Engineer: The target is a bacterial Ner winged helix-turn-helix DNA-binding domain-containing protein.

Target sequence: MATLQPPKKDAERRAWIKYQLELRGYNFASIARELGVDRSAPKSVFSKHYPKMERAIAERLGLTAEELWPERYPTGEQITRKRRSRQ

Starting minibinder: SSPAEDRALKKRLEAIAAELLKELKANAGDSKFMTPERFALAFIVVYAMQNLDPKLGDKIQDQWIKYMPKKDARRFRRLMERLLAEDADDQ

In silico complex, binder last:
């Protein structure tokens, strides 16, 4: 069941991302061109926190960056858009 | 990733590959068995293995292609070649 959830951190996640991008007509070279960065820049996303590239990749997969790299985003950041209600 | 993490992932991928091979053999010639989900899982396993142990990735692919419907086998090979070529260009 399920190849719809991205795998956690490792070579499996990299493979999943590159495969899913290719199916949608994207690859790292095309994303780099669209962002105006060097064509080698996207691969850095696999070794370090790179929020702009993480978002660009996630958008093309219909996900958030937090869904692809949950370990890079502190718990609760998505919750901060909801105001705490006083009861 | 660490060498220990790479060894653990490789063992997981090998276990998945062994199970998929059993299923492919049991369903050889059944075009309905190769669902998009099974194709994706199979592809991701080999492609991830290519980054850890390319010779083993090639071996697994060669074993699986024998039992895939011919159209799926050709698509699998072409997609793998495209992604590996792109990876080489990204170096």
């Amino acid at each position: 069941m399920a190849t719809l959830q991205p795998p956690k951190k490792d070579a499996e996640r990299r493979a999943w991302i590159k495969y899913q991008l290719e199916l949608r007509g994207y690859n790292f070279a095309s994303i780099a061109r669209e962002l105006g960065v060097d064509r080698s820049a996207p691969k850095s996303v696999f070794s370090k926190h790179y929020p702009k590239m993480e978002r660009a990749i996630a958008e093309r997969l219909g996900l958030t960056a937090e869904e692809l790299w949950p370990e890079r985003y502190p718990t609760g950041e998505q919750i901060t858009r909801k105001r705490r209600s006083r009861q | 990733s660490s060498p220990a993490e790479d060894r653990a992932l490789k063992k997981r991928l090998e276990a998945i590959a062994a199970e998929l091979l059993k299923e492919l053999k049991a369903n050889a010639g059944d075009s309905k068995f190769m669902t998009p989900e099974r194709f994706a899982l199979a592809f991701i396993v080999v492609y991830a293995m290519q980054n850890l142990d390319p010779k083993l990735g090639d071996k697994i692919q060669d074993q699986w292609i024998k039992y895939m419907p011919k159209k799926d086998a050709r698509r699998f090979r072409r997609l793998m070649e495209r992604l590996l070529a792109e990876d080489a260009d990204d170096q």

Analyst: All structures and outcomes here are computed predictions, not measurements, and real binding may differ.

Engineer: Would mutating the binder's Ala48 to Asn make it bind any differently from the starting design?

Analyst: Yes, it is predicted to bind more weakly. Ala48, in the binder's second helix, lies just within reach of the target's Ala11, Glu12 and Ala15. With Asn, the complex has no reliable predicted arrangement. A larger polar group may fit poorly beside that target helix, and Asn also supports helices less well than Ala. The starting design stays.

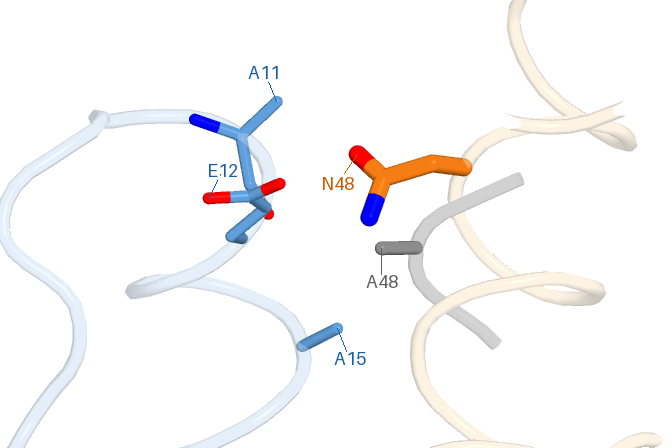
Binder Ala48 to Asn near target Ala11, Glu12 and Ala15, with the old side chain gray, the new one orange and target residues blue. Only one of the repeated predictions is pictured each time, with dashes for its possible hydrogen bonds; the text goes by what most predictions agree on, which may be fewer bonds.

Engineer: I'm curious whether Trp64 to Phe with Asp89 to Lys holds the target more firmly than the starting design does.

Analyst: Yes, far more firmly in the prediction, so both mutations carry forward. Neither residue at binder position 64, in the third helix, keeps contact with the target. In the fourth helix, Asp89 only grazes the target's Arg39, whereas Lys89 lies against it, and the binder's Asp90 gains a salt bridge to that arginine. The new pairing may outweigh having two positive side chains close together, but the mutations come as a pair, so neither can take the credit alone.

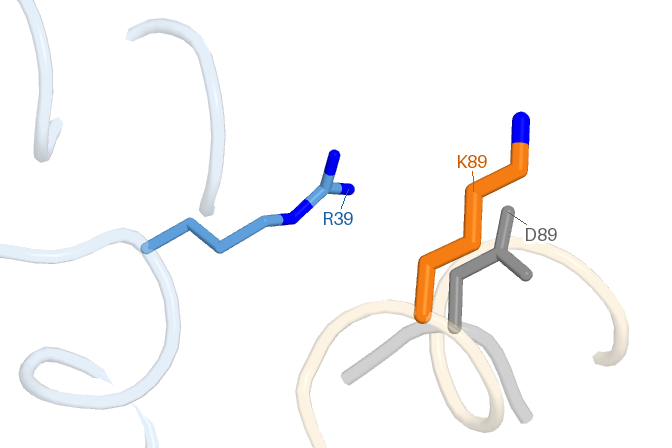
Binder Asp89 to Lys beside target Arg39.

Engineer: Is it correct that the Leu83 to Gly mutant outperforms the best design so far?

Analyst: No, it is predicted to underperform by a wide margin, and it is dropped. Leu83, in the binder's fourth helix, rests against the target's Glu22, while the mutant has no dependable placement. Glycine removes the side chain and makes the backbone more flexible, which probably costs both that contact and some helix stability.

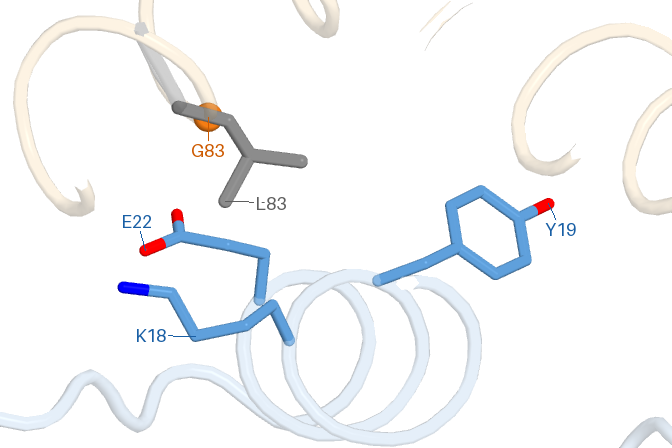
Binder Leu83 to Gly, overlaid on the earlier design's pose, with target Lys18, Tyr19 and Glu22.

Engineer: I need a binder at least as good as the best design so far. Does Ala40 to Ser with Arg82 to Met clear that bar?

Analyst: No, its predicted binding falls short. In the binder's second helix, Ser40 keeps alanine's contact with the target's Tyr19 and adds a hydrogen bond to it. In the fourth, Met82 still touches the target's Glu22 but cannot form the salt bridge that Arg82 makes. The binder's Lys89 also loses contact with the target's Arg39. The missing charge pair is a plausible cause, though the two mutations can't be separated. Neither is kept.

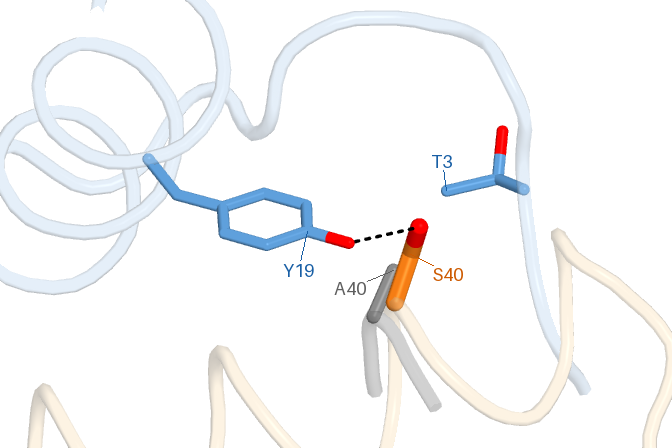
Binder Ala40 to Ser with target Thr3 and Tyr19.

Engineer: Tell me whether Phe43 to Val with Tyr47 to Asp gains or loses affinity.

Analyst: It loses a great deal of predicted affinity, so both aromatics stay. They project from the binder's second helix, Phe43 against the target's Tyr19 and Tyr47 against its Ala15 and Lys18. The mutant cannot be placed with confidence. Trading two broad rings for a short branched side chain and a small acid probably removes much of the surface covering the target helix, though each mutation's share is unknown.

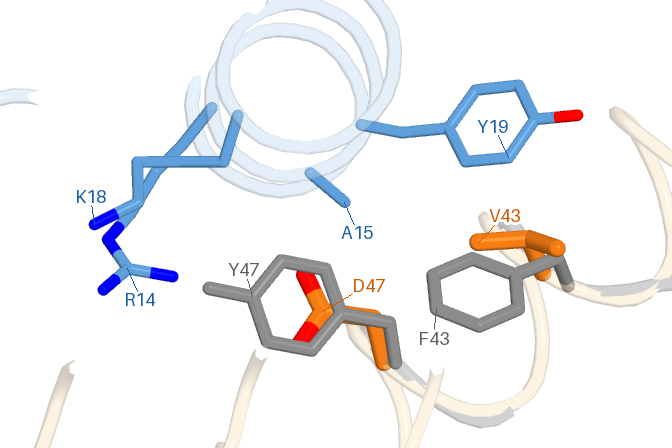
Binder Tyr47 to Asp and Phe43 to Val, overlaid on the earlier design's pose, with target Arg14, Ala15, Lys18 and Tyr19.

Engineer: Would Leu13 to Met bind any differently from the best design so far?

Analyst: Yes, much more weakly according to the prediction, so Leu stays. Leu13, in the binder's first helix, only brushes the target's Glu12, yet with Met the binding arrangement becomes uncertain. So faint a contact doesn't explain so large a loss.

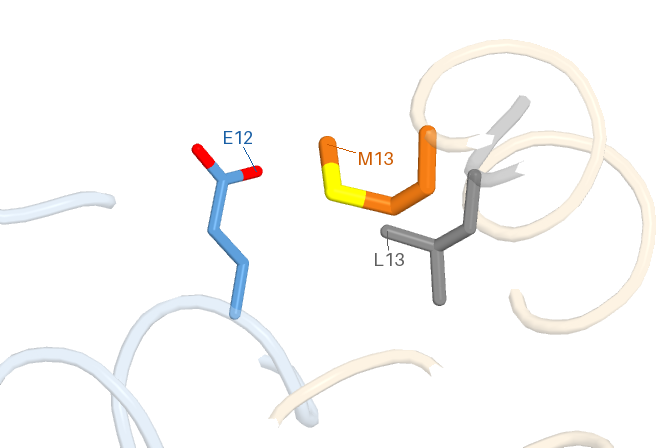
Binder Leu13 to Met near target Glu12.

Engineer: Does Leu83 to Val hold the target more firmly than the best design so far?

Analyst: Yes, far more firmly as modelled, and it becomes the best design so far. Where the binder's Leu83 touches the target's Glu22, Val83 touches both Glu22 and Lys18. Contacts shift elsewhere too. The binder's Arg12 meets the target's Lys9, and its Ile44 leaves the target's Tyr19 for Glu12 and Ala15. Binder Leu9 loses touch with target Glu12, and binder Arg82 no longer lies against Glu22, although their salt bridge remains. A shorter side chain may let the helices settle better, while still supplying the nonpolar contact that glycine lacks.

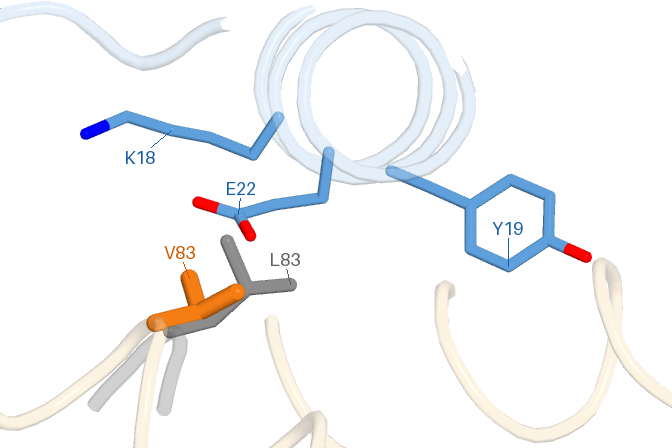
Binder Leu83 to Val with target Lys18, Tyr19 and Glu22.

Engineer: Is it fair to say that Arg12 to Tyr with Ala48 to Glu outperforms the best design so far?

Analyst: No, it is expected to underperform, and neither mutation is kept. The binder's Arg12, in its first helix, forms a salt bridge with the target's Glu12, though it also lies against the like-charged Lys9. Tyr12 touches both and hydrogen bonds to Glu12. Binder Ala48 only skims the target's Ala11, whereas Glu48 forms a salt bridge with the target's Arg14, touches Ala15 and hydrogen bonds to its backbone. The binder's Phe43 also reaches Ala15. These added contacts don't explain the decline. Losing the arginine's salt bridge or enlarging position 48 could be responsible.

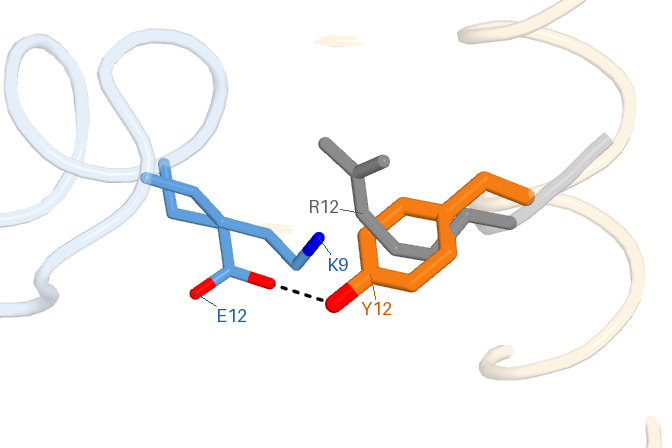
Binder Arg12 to Tyr with target Lys9 and Glu12.

Engineer: I need to at least match the best design so far. Does Arg82 to Ala manage that?

Analyst: No, it falls far short in predicted binding and is set aside. The binder's Arg82 forms a salt bridge with the target's Glu22. Alanine has neither the reach nor the charge, and no trustworthy complex emerges. This single mutation suggests that the pairing matters, in line with the earlier mutant containing Met82.

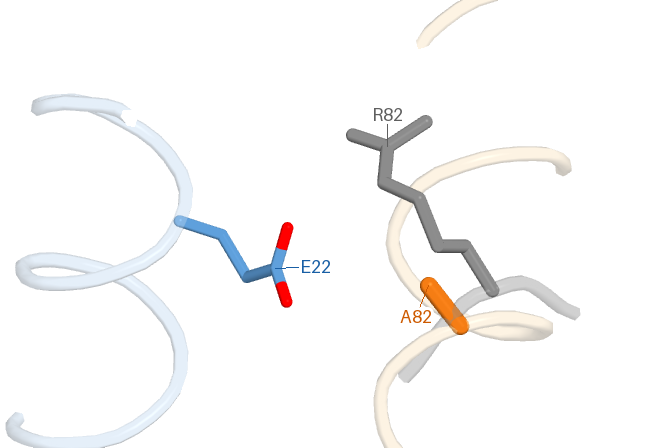
Binder Arg82 to Ala near target Glu22.

Engineer: Does Phe39 to Met with Phe43 to Met gain or lose affinity?

Analyst: Predicted affinity drops sharply, so both phenylalanines remain. They sit a turn apart on the binder's second helix, each against the target's Tyr19. With two methionines, the binder's position on the target is unresolved. Methionine is hydrophobic but flexible, and may be a poor substitute for a flat ring against tyrosine. This pair doesn't show which replacement matters more.

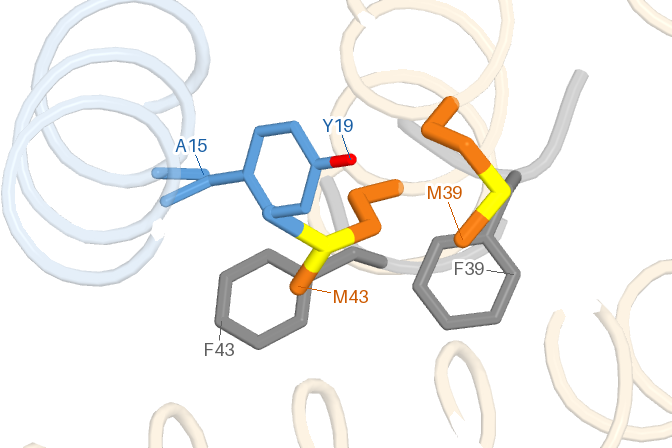
Binder Phe43 to Met and Phe39 to Met with target Ala15 and Tyr19.

Engineer: Would Asp90 to Phe change binding compared with the best design so far?

Analyst: Yes, modelled binding is far weaker, so Asp stays. At the end of the binder's fourth helix, Asp90 forms a salt bridge with the target's Arg39 and a backbone hydrogen bond with its Lys43. The mutant has no convincing bound arrangement. Phe removes the charge and adds a bulky ring, which probably suits this positive patch poorly.

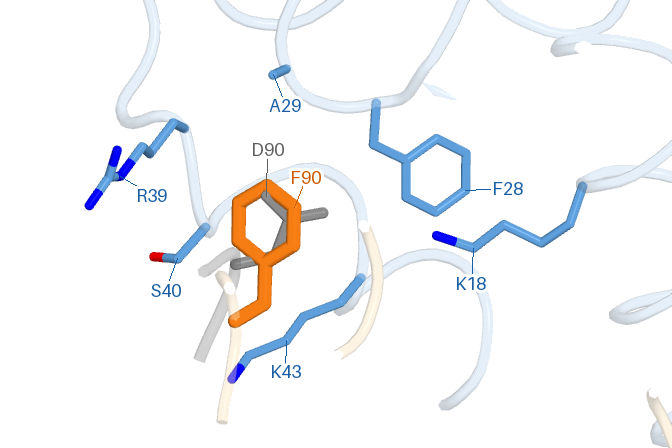
Binder Asp90 to Phe with target Lys18, Phe28, Ala29, Arg39, Ser40 and Lys43.

Engineer: I'm curious whether Lys89 to Glu grips the target more firmly than the best design so far.

Analyst: No, the predicted grip is much less firm, and Lys is retained. The binder's Lys89 lies against the target's Arg39, and Glu89 forms a salt bridge with it. However, the binder's Glu86 loses its own bridge to Arg39. It instead pairs with the target's Lys18, touches Asn27 and comes close to the like-charged Glu22. That rearrangement may cost more than the new bridge provides.

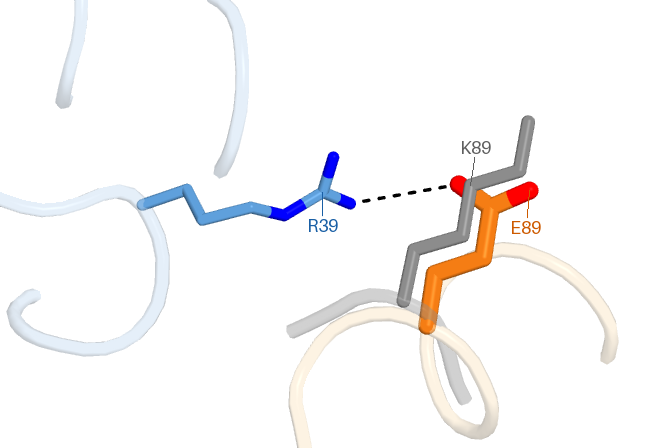
Binder Lys89 to Glu beside target Arg39.

Engineer: Is it correct that Glu86 to Pro outperforms the best design so far?

Analyst: No, it is computed to do far worse and is dropped. The binder's Glu86 forms a salt bridge with the target's Arg39, while the proline mutant has no reliable placement. Proline removes the acid and lacks the backbone hydrogen that a helix needs, so the lost bridge and a distorted fourth helix may both contribute.

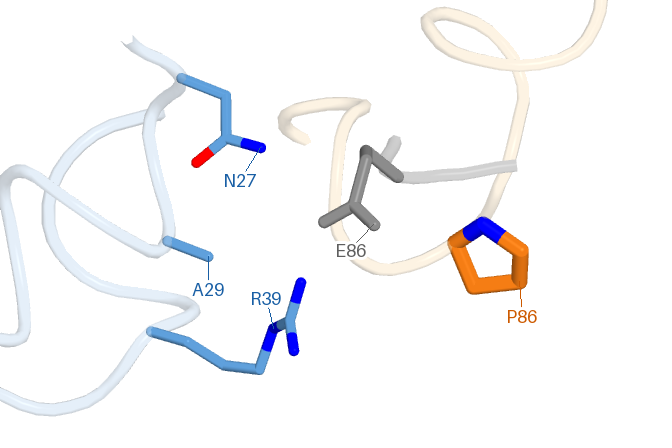
Binder Glu86 to Pro, overlaid on the earlier design's pose, with target Asn27, Ala29 and Arg39.

Engineer: My bar is still the best design so far. Does Ile44 to Pro clear it?

Analyst: No, it is predicted to miss by a long way, so Ile stays. The binder's Ile44 nestles against the target's Glu12, Ala15 and Trp16. With Pro, the prediction cannot settle on a complex. Proline offers less nonpolar surface and probably bends the second helix, which could displace the neighboring aromatics too.

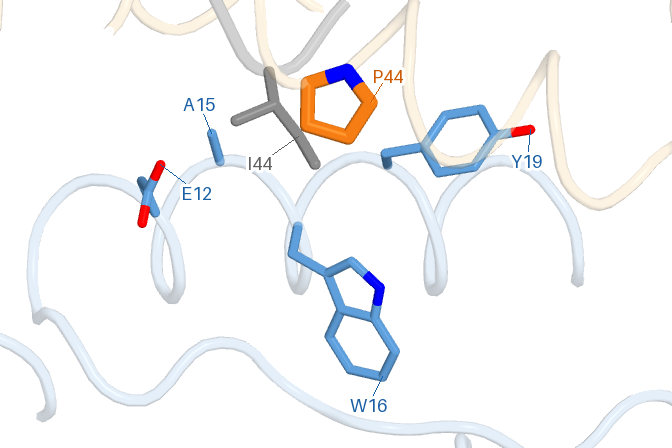
Binder Ile44 to Pro with target Glu12, Ala15, Trp16 and Tyr19.

Engineer: Tell me whether Lys89 to Ala gains or loses affinity.

Analyst: It suffers a large predicted loss and is not kept. Ala89 hardly reaches the target's Arg39, which Lys89 lies against. Again the binder's Glu86 leaves Arg39 to pair with the target's Lys18, near Glu22, this time also hydrogen bonding to the backbone of the target's Phe28. Since both Ala and Glu at position 89 cause this switch, the lysine may help keep Glu86 directed toward Arg39.

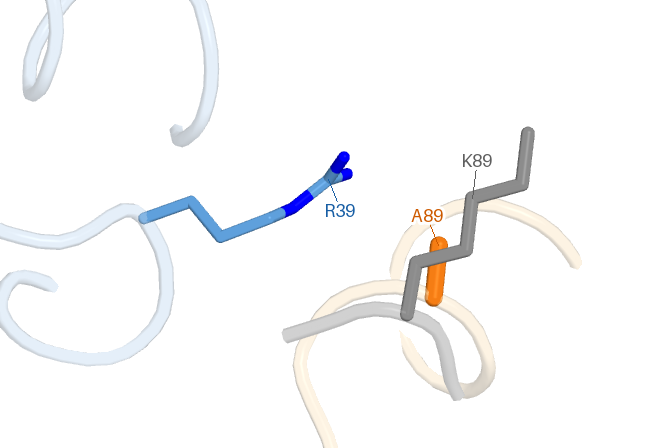
Binder Lys89 to Ala near target Arg39.

Engineer: Would Ala40 to Gln bind any differently from the best design so far?

Analyst: Yes, more strongly in the prediction, and the mutation carries forward. The binder's Ala40 touches only the target's Tyr19. Gln40 keeps that contact, lies against the target's Trp16, and hydrogen bonds to both Trp16 and Gln20. Its length and amide tip seem to reach partners that alanine and the earlier serine cannot.

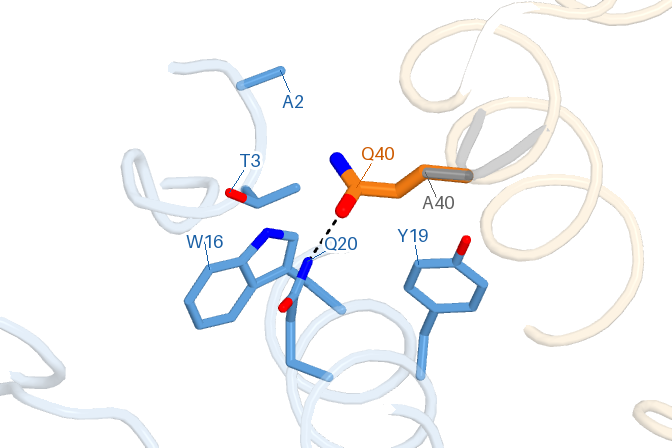
Binder Ala40 to Gln with target Ala2, Thr3, Trp16, Tyr19 and Gln20.

Engineer: Does Phe39 to Pro with Gln91 to Glu hold the target more firmly than the best design so far?

Analyst: No, about as firmly by prediction, so neither mutation is adopted. The binder's Phe39 rests against the target's Tyr19, which Pro39 only brushes. At the binder's tail, Gln91 grazes the target's Ser40 and Lys43, and Glu91 grazes only Lys43. The ring at position 39 may be dispensable here, and proline is often tolerated near the start of a helix, though the two mutations could offset each other.

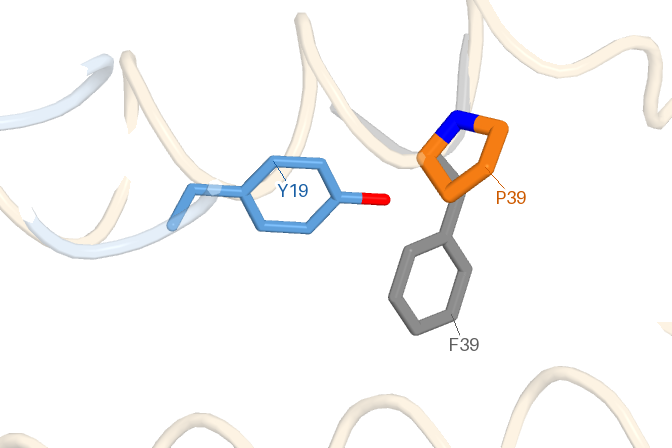
Binder Phe39 to Pro near target Tyr19.

Engineer: Which design comes out best overall?

Analyst: The one carrying Ala40 to Gln, Trp64 to Phe, Leu83 to Val and Asp89 to Lys. It is predicted to bind far better than the starting design, with a confidently modelled interface.

Final sequence: SSPAEDRALKKRLEAIAAELLKELKANAGDSKFMTPERFQLAFIVVYAMQNLDPKLGDKIQDQFIKYMPKKDARRFRRLMERVLAEDAKDQ

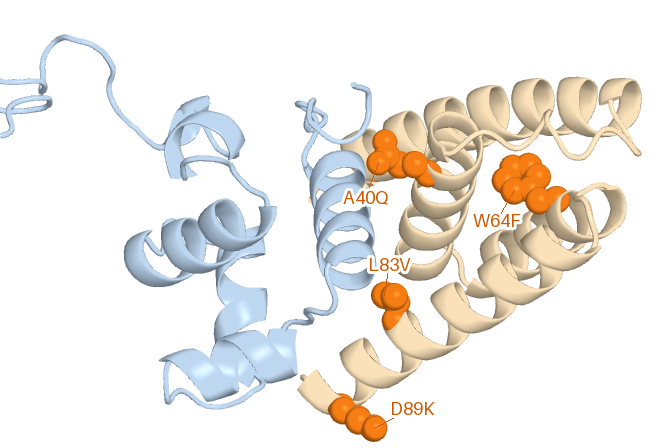
The final complex, with the target pale blue, the binder pale orange and the side chains that differ from the start as orange spheres.

Engineer: What does this target want from a binder?

Analyst: The predictions favor two intact helices, one supplying mostly nonpolar contacts and the other mostly charge pairs. On the binder's second helix, Phe43, Ile44 and Tyr47 cover the target helix around Ala15, Trp16, Lys18 and Tyr19, while Gln40 adds hydrogen bonds to the target's Trp16 and Gln20.

On the fourth helix, they favor a compact Val83 and a positive Arg82 against the target's Glu22, with binder Leu79 touching Tyr19 and Glu22. The binder's Asp87 pairs with the target's Lys18, and its Glu86 and Asp90 with Arg39, apparently supported by Lys89.

They disfavor proline at binder positions 44 and 86, glycine at 83, replacing the aromatics at 43 and 47 together, and removing the charge at 82, 89 or 90. Leu13 and Ala48 are best left alone despite their slight contacts. A new salt bridge is no guarantee of better predicted binding, especially when it displaces an existing one.